# Designing an antibody Fv against the REDY-like protein HapK

How does an antibody grip a surface that mixes charged and greasy groups? This site on HapK, a REDY-like protein from Sphingomonadaceae, combines a helix bearing arginines and an aspartate with neighboring loops and strands that expose aromatic side chains. Covering it means displacing water from charges while also fitting the nonpolar patches.

Target sequence: MARFHIVFNTAAKPGRGEEYSEWCRVQHFPDIMRVPGLVSAKRFKVMGKGGEDQDRFVAILEVECDDPRDVMREIGRRNGTPEMPGSDCYDPASVTVTFTELEGEWNAAA

Starting Fv: VH: EVQLVESGGGLVQPGGSLRLSCAASGYTFRDYDTNWVRQAPGKGLEWMGWIANGFGIKIYADSVKGRFTFSLDTSKSTAYLQMNSLRAEDTAVYYCAREGRGSLLDYWGQGTLVTVSS VL: DIQMTQSPSSLSASVGDRVTITCKASQNVYKFLAWYQQKPGKAPKALIYSNDKLYSGVPYRFSGSGSGTDFTLTISSLQPEDFATYYCQQYGITSDTFGQGTKVEIK

Predicted starting complex, target first:
Amino acid sequence: MARFHIVFNTAAKPGRGEEYSEWCRVQHFPDIMRVPGLVSAKRFKVMGKGGEDQDRFVAILEVECDDPRDVMREIGRRNGTPEMPGSDCYDPASVTVTFTELEGEWNAAA
Amino acid sequence: EVQLVESGGGLVQPGGSLRLSCAASGYTFRDYDTNWVRQAPGKGLEWMGWIANGFGIKIYADSVKGRFTFSLDTSKSTAYLQMNSLRAEDTAVYYCAREGRGSLLDYWGQGTLVTVSS
Amino acid sequence: DIQMTQSPSSLSASVGDRVTITCKASQNVYKFLAWYQQKPGKAPKALIYSNDKLYSGVPYRFSGSGSGTDFTLTISSLQPEDFATYYCQQYGITSDTFGQGTKVEIK
């Protein structure tokens, strides 16, 4: 068992950024957090200037597992099923994924 | 029994297009991922890319990015490889392989030969 | 991209020999390394994944070892059916890469 991040970069369909965020908040991310191996998830809206990035988002899933592609595969198995209902509010062609391993962690003192 | 069967290979001219199919059976398609791997005659294996069967998320090798497109028809348990702007160096046996636990390519099809020649 | 370099490119061995094949990654791939066997005219077959985990049904004479950038496939006592080409594959980065292969031939 080791700690990894699965990092997604996605875009909403034009004009549907708020819809995408609401679906993620209410439905999609709660469902993702039920997947074995999930430790935490953070979702970020990409800050854009001059129209560079329109309704793009980064999600960082922290997982504890032997292989993060196994966790990704389980998310895919559930995707679009009653366990994890889908949505058409984002652009599937925009999705990129990166797998990273935790190399170090530093926390401010409580 | 787990099976993958590639089809759609053949002779095509440079600049042409070809569509390969990978028909899967004996397993729940969305529970696994699909990889495409090719092998030029007398050469080694070349990874071409990966598609997550449950998501449709794709990663392409640099060598085929922009020319080749992966897709799925989950109702038919089939993966597709669309090849455009074909070149002589694309001549190879094309395999599809199932990716399961541990990211292992545990079942492979028999391969289909694509020949790009004038 | 990560380069995977196998050594040797080919070798000759006799039945019963201990055979080792090495695979070197240009970057750390942690434990995310698999080995495949391919016979002429056939699709590859899985041997080992996660560096040292034997795929179901693979004989115990096959073993994997190493970590990070340096990996070894060992066949403890070569059998007639083991004459084939062997490929390593890394999957520890966003893309995957195969080694160029090592051909094991009868002496």

All structures and binding outcomes here are computed, not measured. Numbering runs sequentially along each chain, without an antibody numbering scheme. Each variant is compared with the parent sequence, the best design up to that point.

## Heavy-chain G100L and light-chain Y91T

What happens when heavy-chain G100, whose backbone hydrogen-bonds to target R73, becomes leucine, and light-chain Y91, which grazes target D67 and R69, becomes threonine?

The variant ranks lower. L100 loses the hydrogen bond and T91 makes no lasting contact. Leucine may crowd the CDR-H3 loop, though either replacement could be responsible.

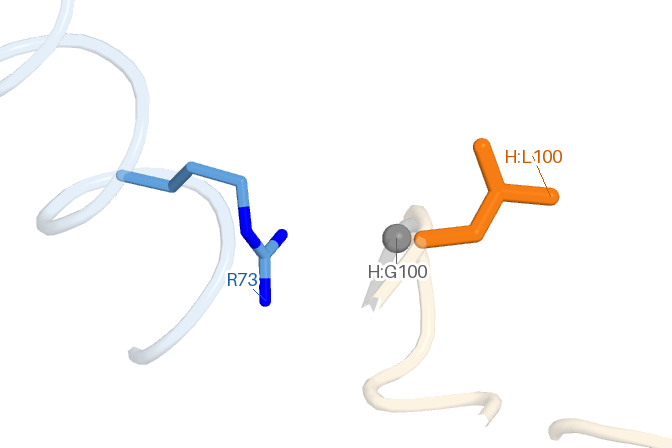
Heavy-chain G100L beside target R73, with old side chains gray, new ones orange and target residues blue. These views use one predicted model apiece and draw its polar contacts as dashes; the text goes by what most predictions agree on, which may be fewer bonds.

## Heavy-chain R30I and D33Y

Heavy-chain R30 hydrogen-bonds to the target backbone at G76, R77 and N79, and heavy-chain D33 forms a salt bridge with target R73. How do isoleucine and tyrosine compare?

Predicted affinity falls. I30 only brushes the target, while Y33 rests against target M72 and R73. The added packing apparently cannot repay the lost polar bonds.

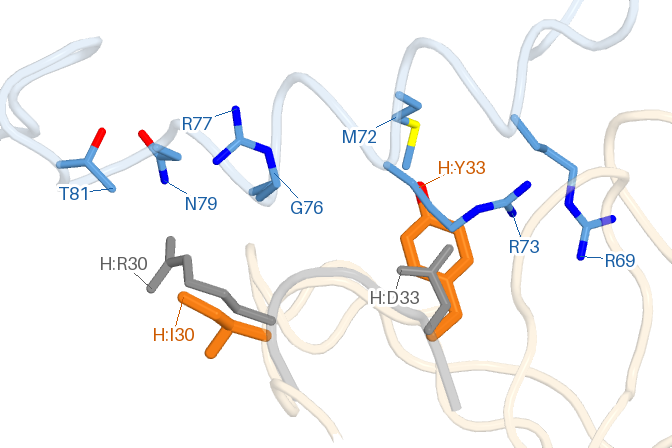
Heavy-chain R30I and D33Y near target M72, R73, G76, R77 and N79.

## Heavy-chain D33P and G100A

Both heavy-chain D33 and G100 hold target R73, by charge and by backbone respectively. What do proline and alanine do here?

This pair comes out behind in the prediction. A100 keeps the backbone bond and P33 still touches R73, but the salt bridge is gone, a plausible cause.

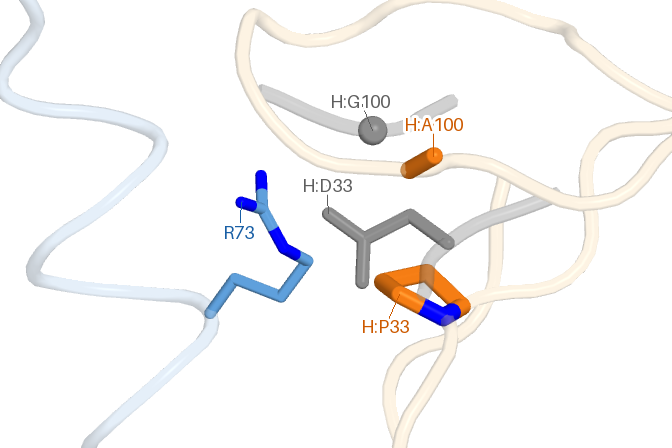
Heavy-chain D33P and G100A around target R73.

## Heavy-chain E99Q and light-chain Y91D

Heavy-chain E99 forms salt bridges with target R69 and R73, and light-chain Y91 sits at the fringe of R69. What if they become glutamine and aspartate?

The variant is predicted to bind much more weakly. Q99 hardly reaches either arginine, although D91 gains a backbone hydrogen bond with R69. Glutamine has glutamate's length without its charge, which suggests that charge matters at this spot.

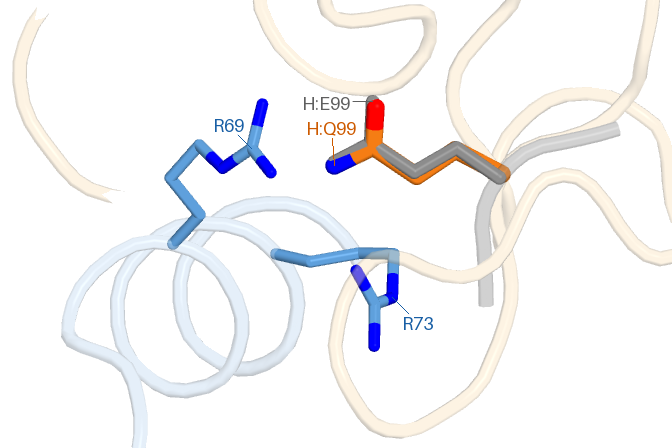
Heavy-chain E99Q with target R69 and R73.

## Heavy-chain G102S and light-chain F32A

The backbone of heavy-chain G102 bonds to target D70, and light-chain F32 lies against target F4 and D67. How do serine and alanine fare?

Together they are predicted to destabilize the complex. S102 preserves the bond, whereas A32 falls out of contact, so the missing ring is the likelier cause.

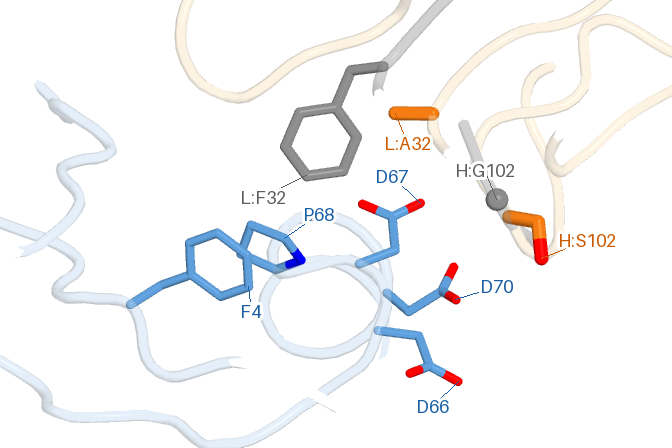
Heavy-chain G102S and light-chain F32A near target F4, D67 and D70.

## Light-chain F32L and T94V

What follows when leucine replaces light-chain F32, the partner of target F4 and D67, and valine replaces light-chain T94, which skims target V97, T98 and F99?

The ranking is about level, and the parent sequence stays. L32 retains D67, V94 packs against F99, and light-chain Y30 picks up F4. Small gains and losses may cancel.

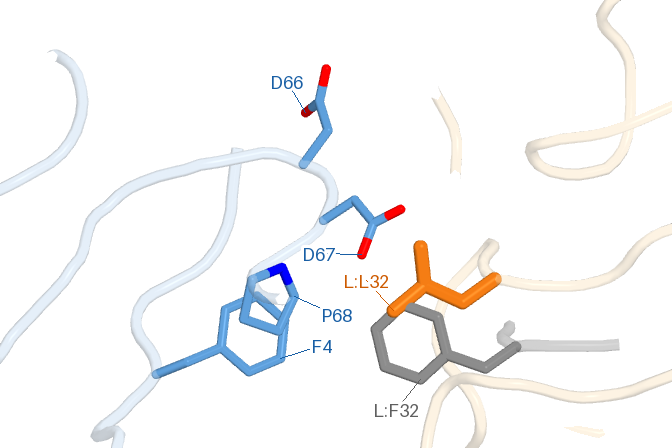
Light-chain F32L beside target F4, D67 and P68.

## Heavy-chain E99D and G100Y

Heavy-chain E99 pairs with target R69 and R73, and its neighbor G100 also bonds to R73. What is the effect of a shorter acid followed by tyrosine?

The variant ranks far lower. It cannot be placed reliably on the target, so its contacts are unknown. Short reach or crowding could be responsible.

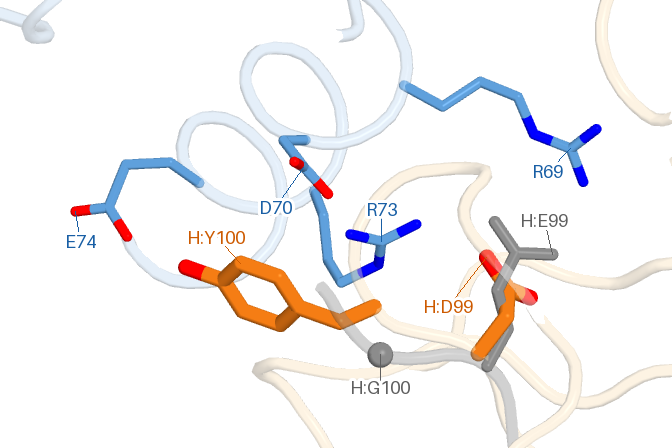
Heavy-chain E99D and G100Y laid onto the parent sequence's pose, near target R69, D70, R73 and E74.

## Heavy-chain G54Q and G100D

Heavy-chain G54 and G100 make backbone hydrogen bonds with target N79 and R73, respectively. What changes with glutamine and aspartate?

Predicted affinity falls sharply, again without a trustworthy binding geometry. Glycine permits close approaches and unusual backbone angles, which one or both loops may need.

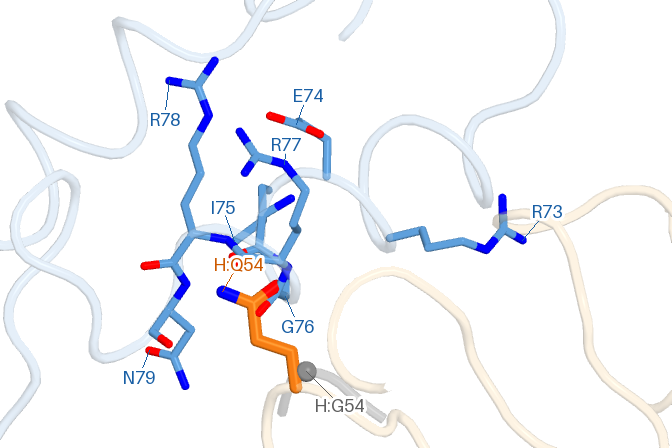
Heavy-chain G54Q laid onto the parent sequence's pose, near target G76, R77 and N79.

## Heavy-chain F55W and light-chain Y30N

Heavy-chain F55 covers target M72, I75, G76 and N79, while light-chain Y30 leans on target E101. How do tryptophan and asparagine perform?

They come out ahead in the prediction, and this variant becomes the parent sequence. W55 trades G76 for target F8, and N30 adds a hydrogen bond to E101. An amide suits a carboxylate and tryptophan suits a greasy patch, so either may help.

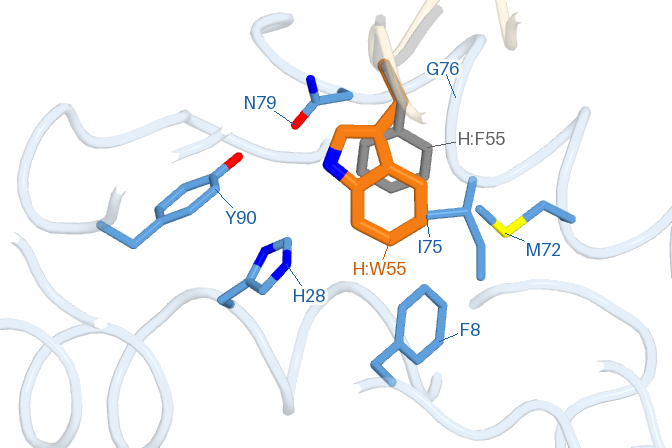
Heavy-chain F55W among target F8, M72, I75, G76 and N79.

## Heavy-chain R30S and light-chain Y91Q

What if serine replaces heavy-chain R30, which bonds to the target backbone around N79, and glutamine replaces light-chain Y91, at the edge of target D67 and R69?

The variant ranks much lower. S30 merely grazes target R77, Q91 has no stable contact, and heavy-chain G54 and E99 lose backbone bonds. Arginine's long reach may steady the surrounding interface.

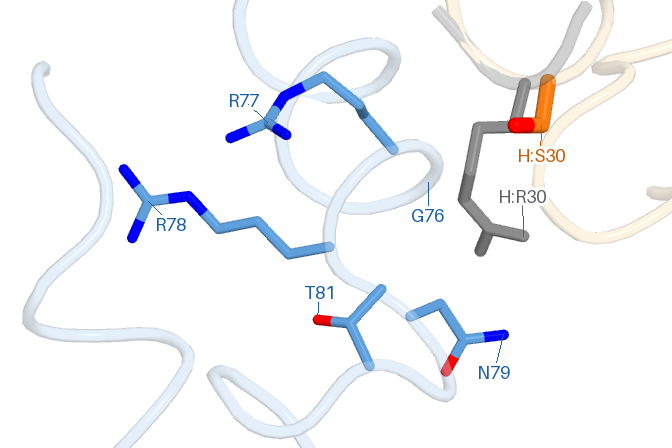
Heavy-chain R30S near target G76, R77 and N79.

## Heavy-chain G102H and light-chain Y91Q

Heavy-chain G102 bonds to target D70 through its backbone, and light-chain Y91 touches the target only lightly. Where do histidine and glutamine leave the design?

It is predicted to bind more weakly. H102 keeps the bond, Q91 stays clear of the target, and light-chain N30 stops packing against target E101. These modest shifts offer no clear explanation.

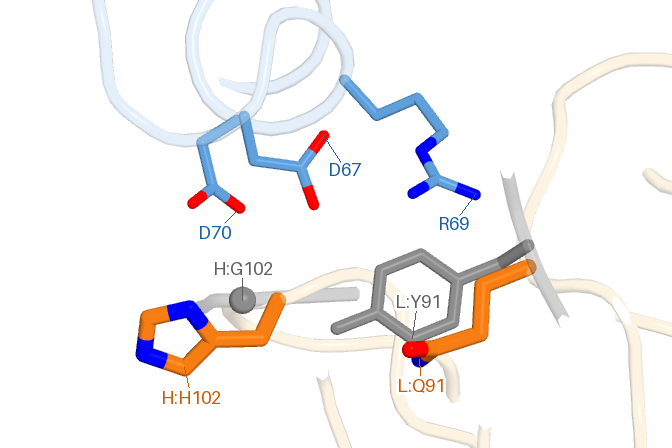
Heavy-chain G102H and light-chain Y91Q near target D67, R69 and D70.

## Heavy-chain R30E and light-chain N30V

Heavy-chain R30 hydrogen-bonds to the target backbone, and light-chain N30 to target E101. What do glutamate and valine bring?

Predicted affinity falls steeply. E30 scarcely touches target R77, and V30 contacts E101 without bonding to it. Neither side chain can donate a hydrogen bond, which probably accounts for the drop.

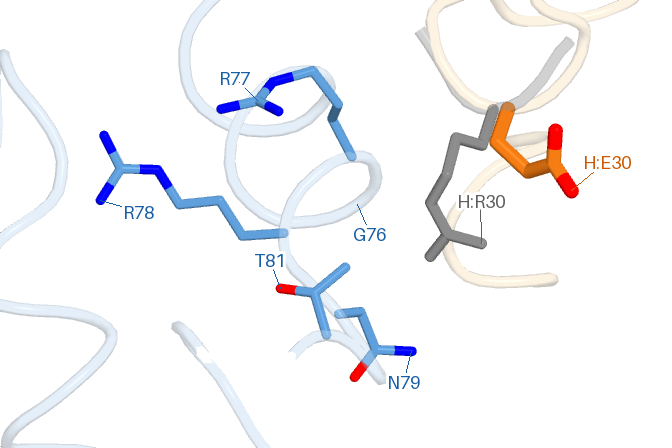
Heavy-chain R30E near target G76, R77 and N79.

## Heavy-chain W55L and light-chain I93N

Heavy-chain W55 spans target F8, M72, I75 and N79, while light-chain I93 has no regular partner. What comes of leucine and asparagine?

The variant ranks higher and becomes the parent sequence. L55 gives up F8 and regains target G76, and N93 just reaches target R69. Heavy-chain W50 now packs against target R69 and F99, though other contacts fade. The source of the gain is unclear, but position 55 appears not to need a ring.

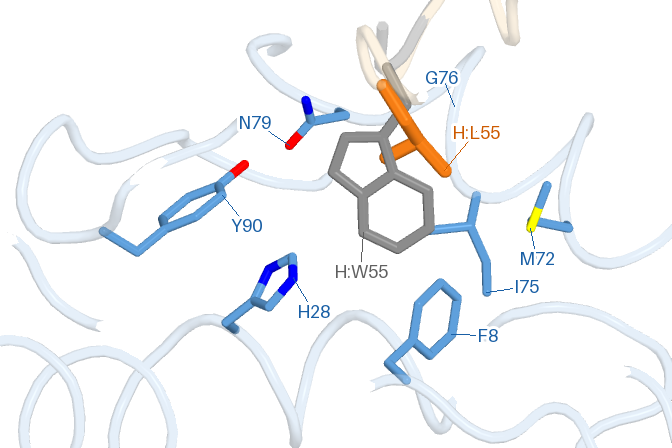
Heavy-chain W55L among target F8, M72, I75, G76 and N79.

## Light-chain G92Y and T94V

Light-chain G92 makes no consistent contact, and T94 now rests on target V97 and F99. What is the result of placing tyrosine and valine here?

The pair is predicted to stabilize the complex and is carried forward. Y92 packs against target E101 and hydrogen-bonds to it, while V94 keeps threonine's contacts. Between them, N93 gains hydrogen bonds with target R69, T98 and the F99 backbone. CDR-L3 seems better seated, although neither replacement is tested alone.

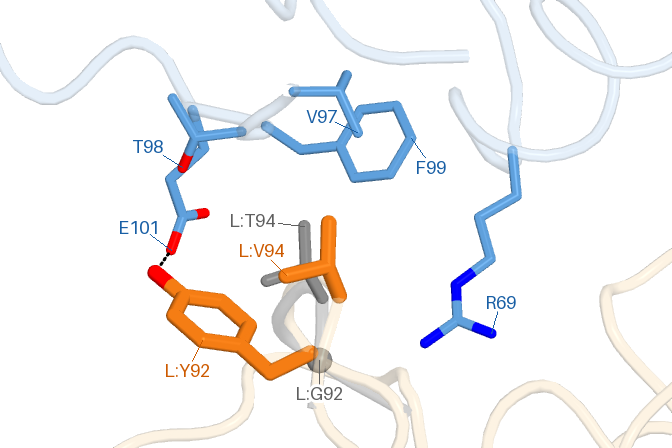
Light-chain G92Y and T94V near target R69, V97, T98, F99 and E101.

## Heavy-chain D31L and light-chain Y92W

Heavy-chain D31 lies against target R77, and light-chain Y92 bonds to target E101. How does the interface respond to leucine and tryptophan?

The variant comes out behind in the prediction, despite a new salt bridge between light-chain K31 and target D66. Both new residues keep their packing, but the position 92 bond to E101 disappears, as does the backbone bond from heavy-chain E99 to target R73. Losing tyrosine's hydroxyl, or an acid beside R77, may explain it.

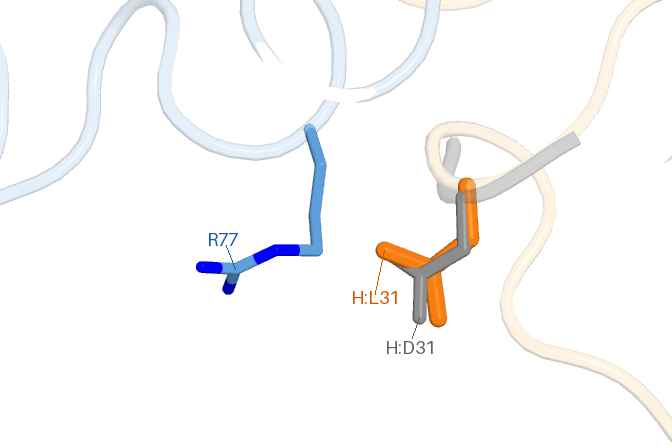
Heavy-chain D31L beside target R77.

## What does this target want from a binder?

The best design carries heavy-chain F55L and light-chain Y30N, G92Y, I93N and T94V. It ranks far higher than the start, with a confidently modelled interface.

Final Fv: VH: EVQLVESGGGLVQPGGSLRLSCAASGYTFRDYDTNWVRQAPGKGLEWMGWIANGLGIKIYADSVKGRFTFSLDTSKSTAYLQMNSLRAEDTAVYYCAREGRGSLLDYWGQGTLVTVSS VL: DIQMTQSPSSLSASVGDRVTITCKASQNVNKFLAWYQQKPGKAPKALIYSNDKLYSGVPYRFSGSGSGTDFTLTISSLQPEDFATYYCQQYYNVSDTFGQGTKVEIK

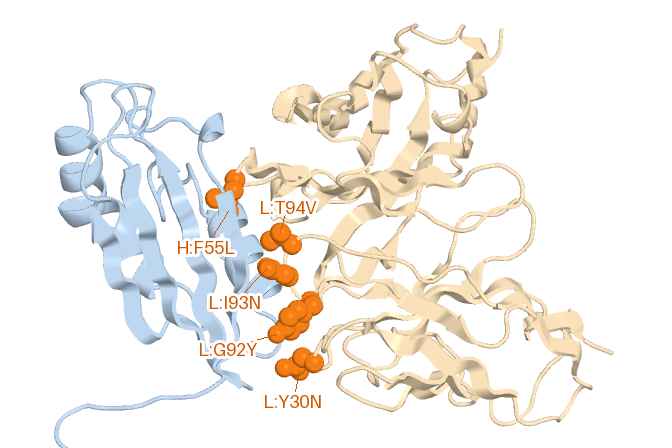
The final complex, with the target pale blue, the binder pale orange and side chains that differ from the start as orange spheres.

Because replacements come in pairs, individual preferences are inferences. The predictions favor acids facing target R69 and R73, supplied by heavy-chain D33 and E99 and light-chain D96. They also favor a long hydrogen-bond donor, heavy-chain R30, reaching the target backbone at G76 and N79.

Nonpolar patches suit hydrophobic partners: heavy-chain L55 on target M72 and I75, heavy-chain I57 on target F8 and V95, light-chain F32 on target F4, and light-chain V94 on target V97 and F99. Polar light-chain groups complete the interface, with N30 and Y92 bonding to target E101 and N93 to the adjoining strand residues.

The predictions argue against removing those charges and donors, or shrinking light-chain F32 to alanine. Heavy-chain G54, G100 and G102 and light-chain Y91 also look best left alone, since every variant that changes any of them ranks lower.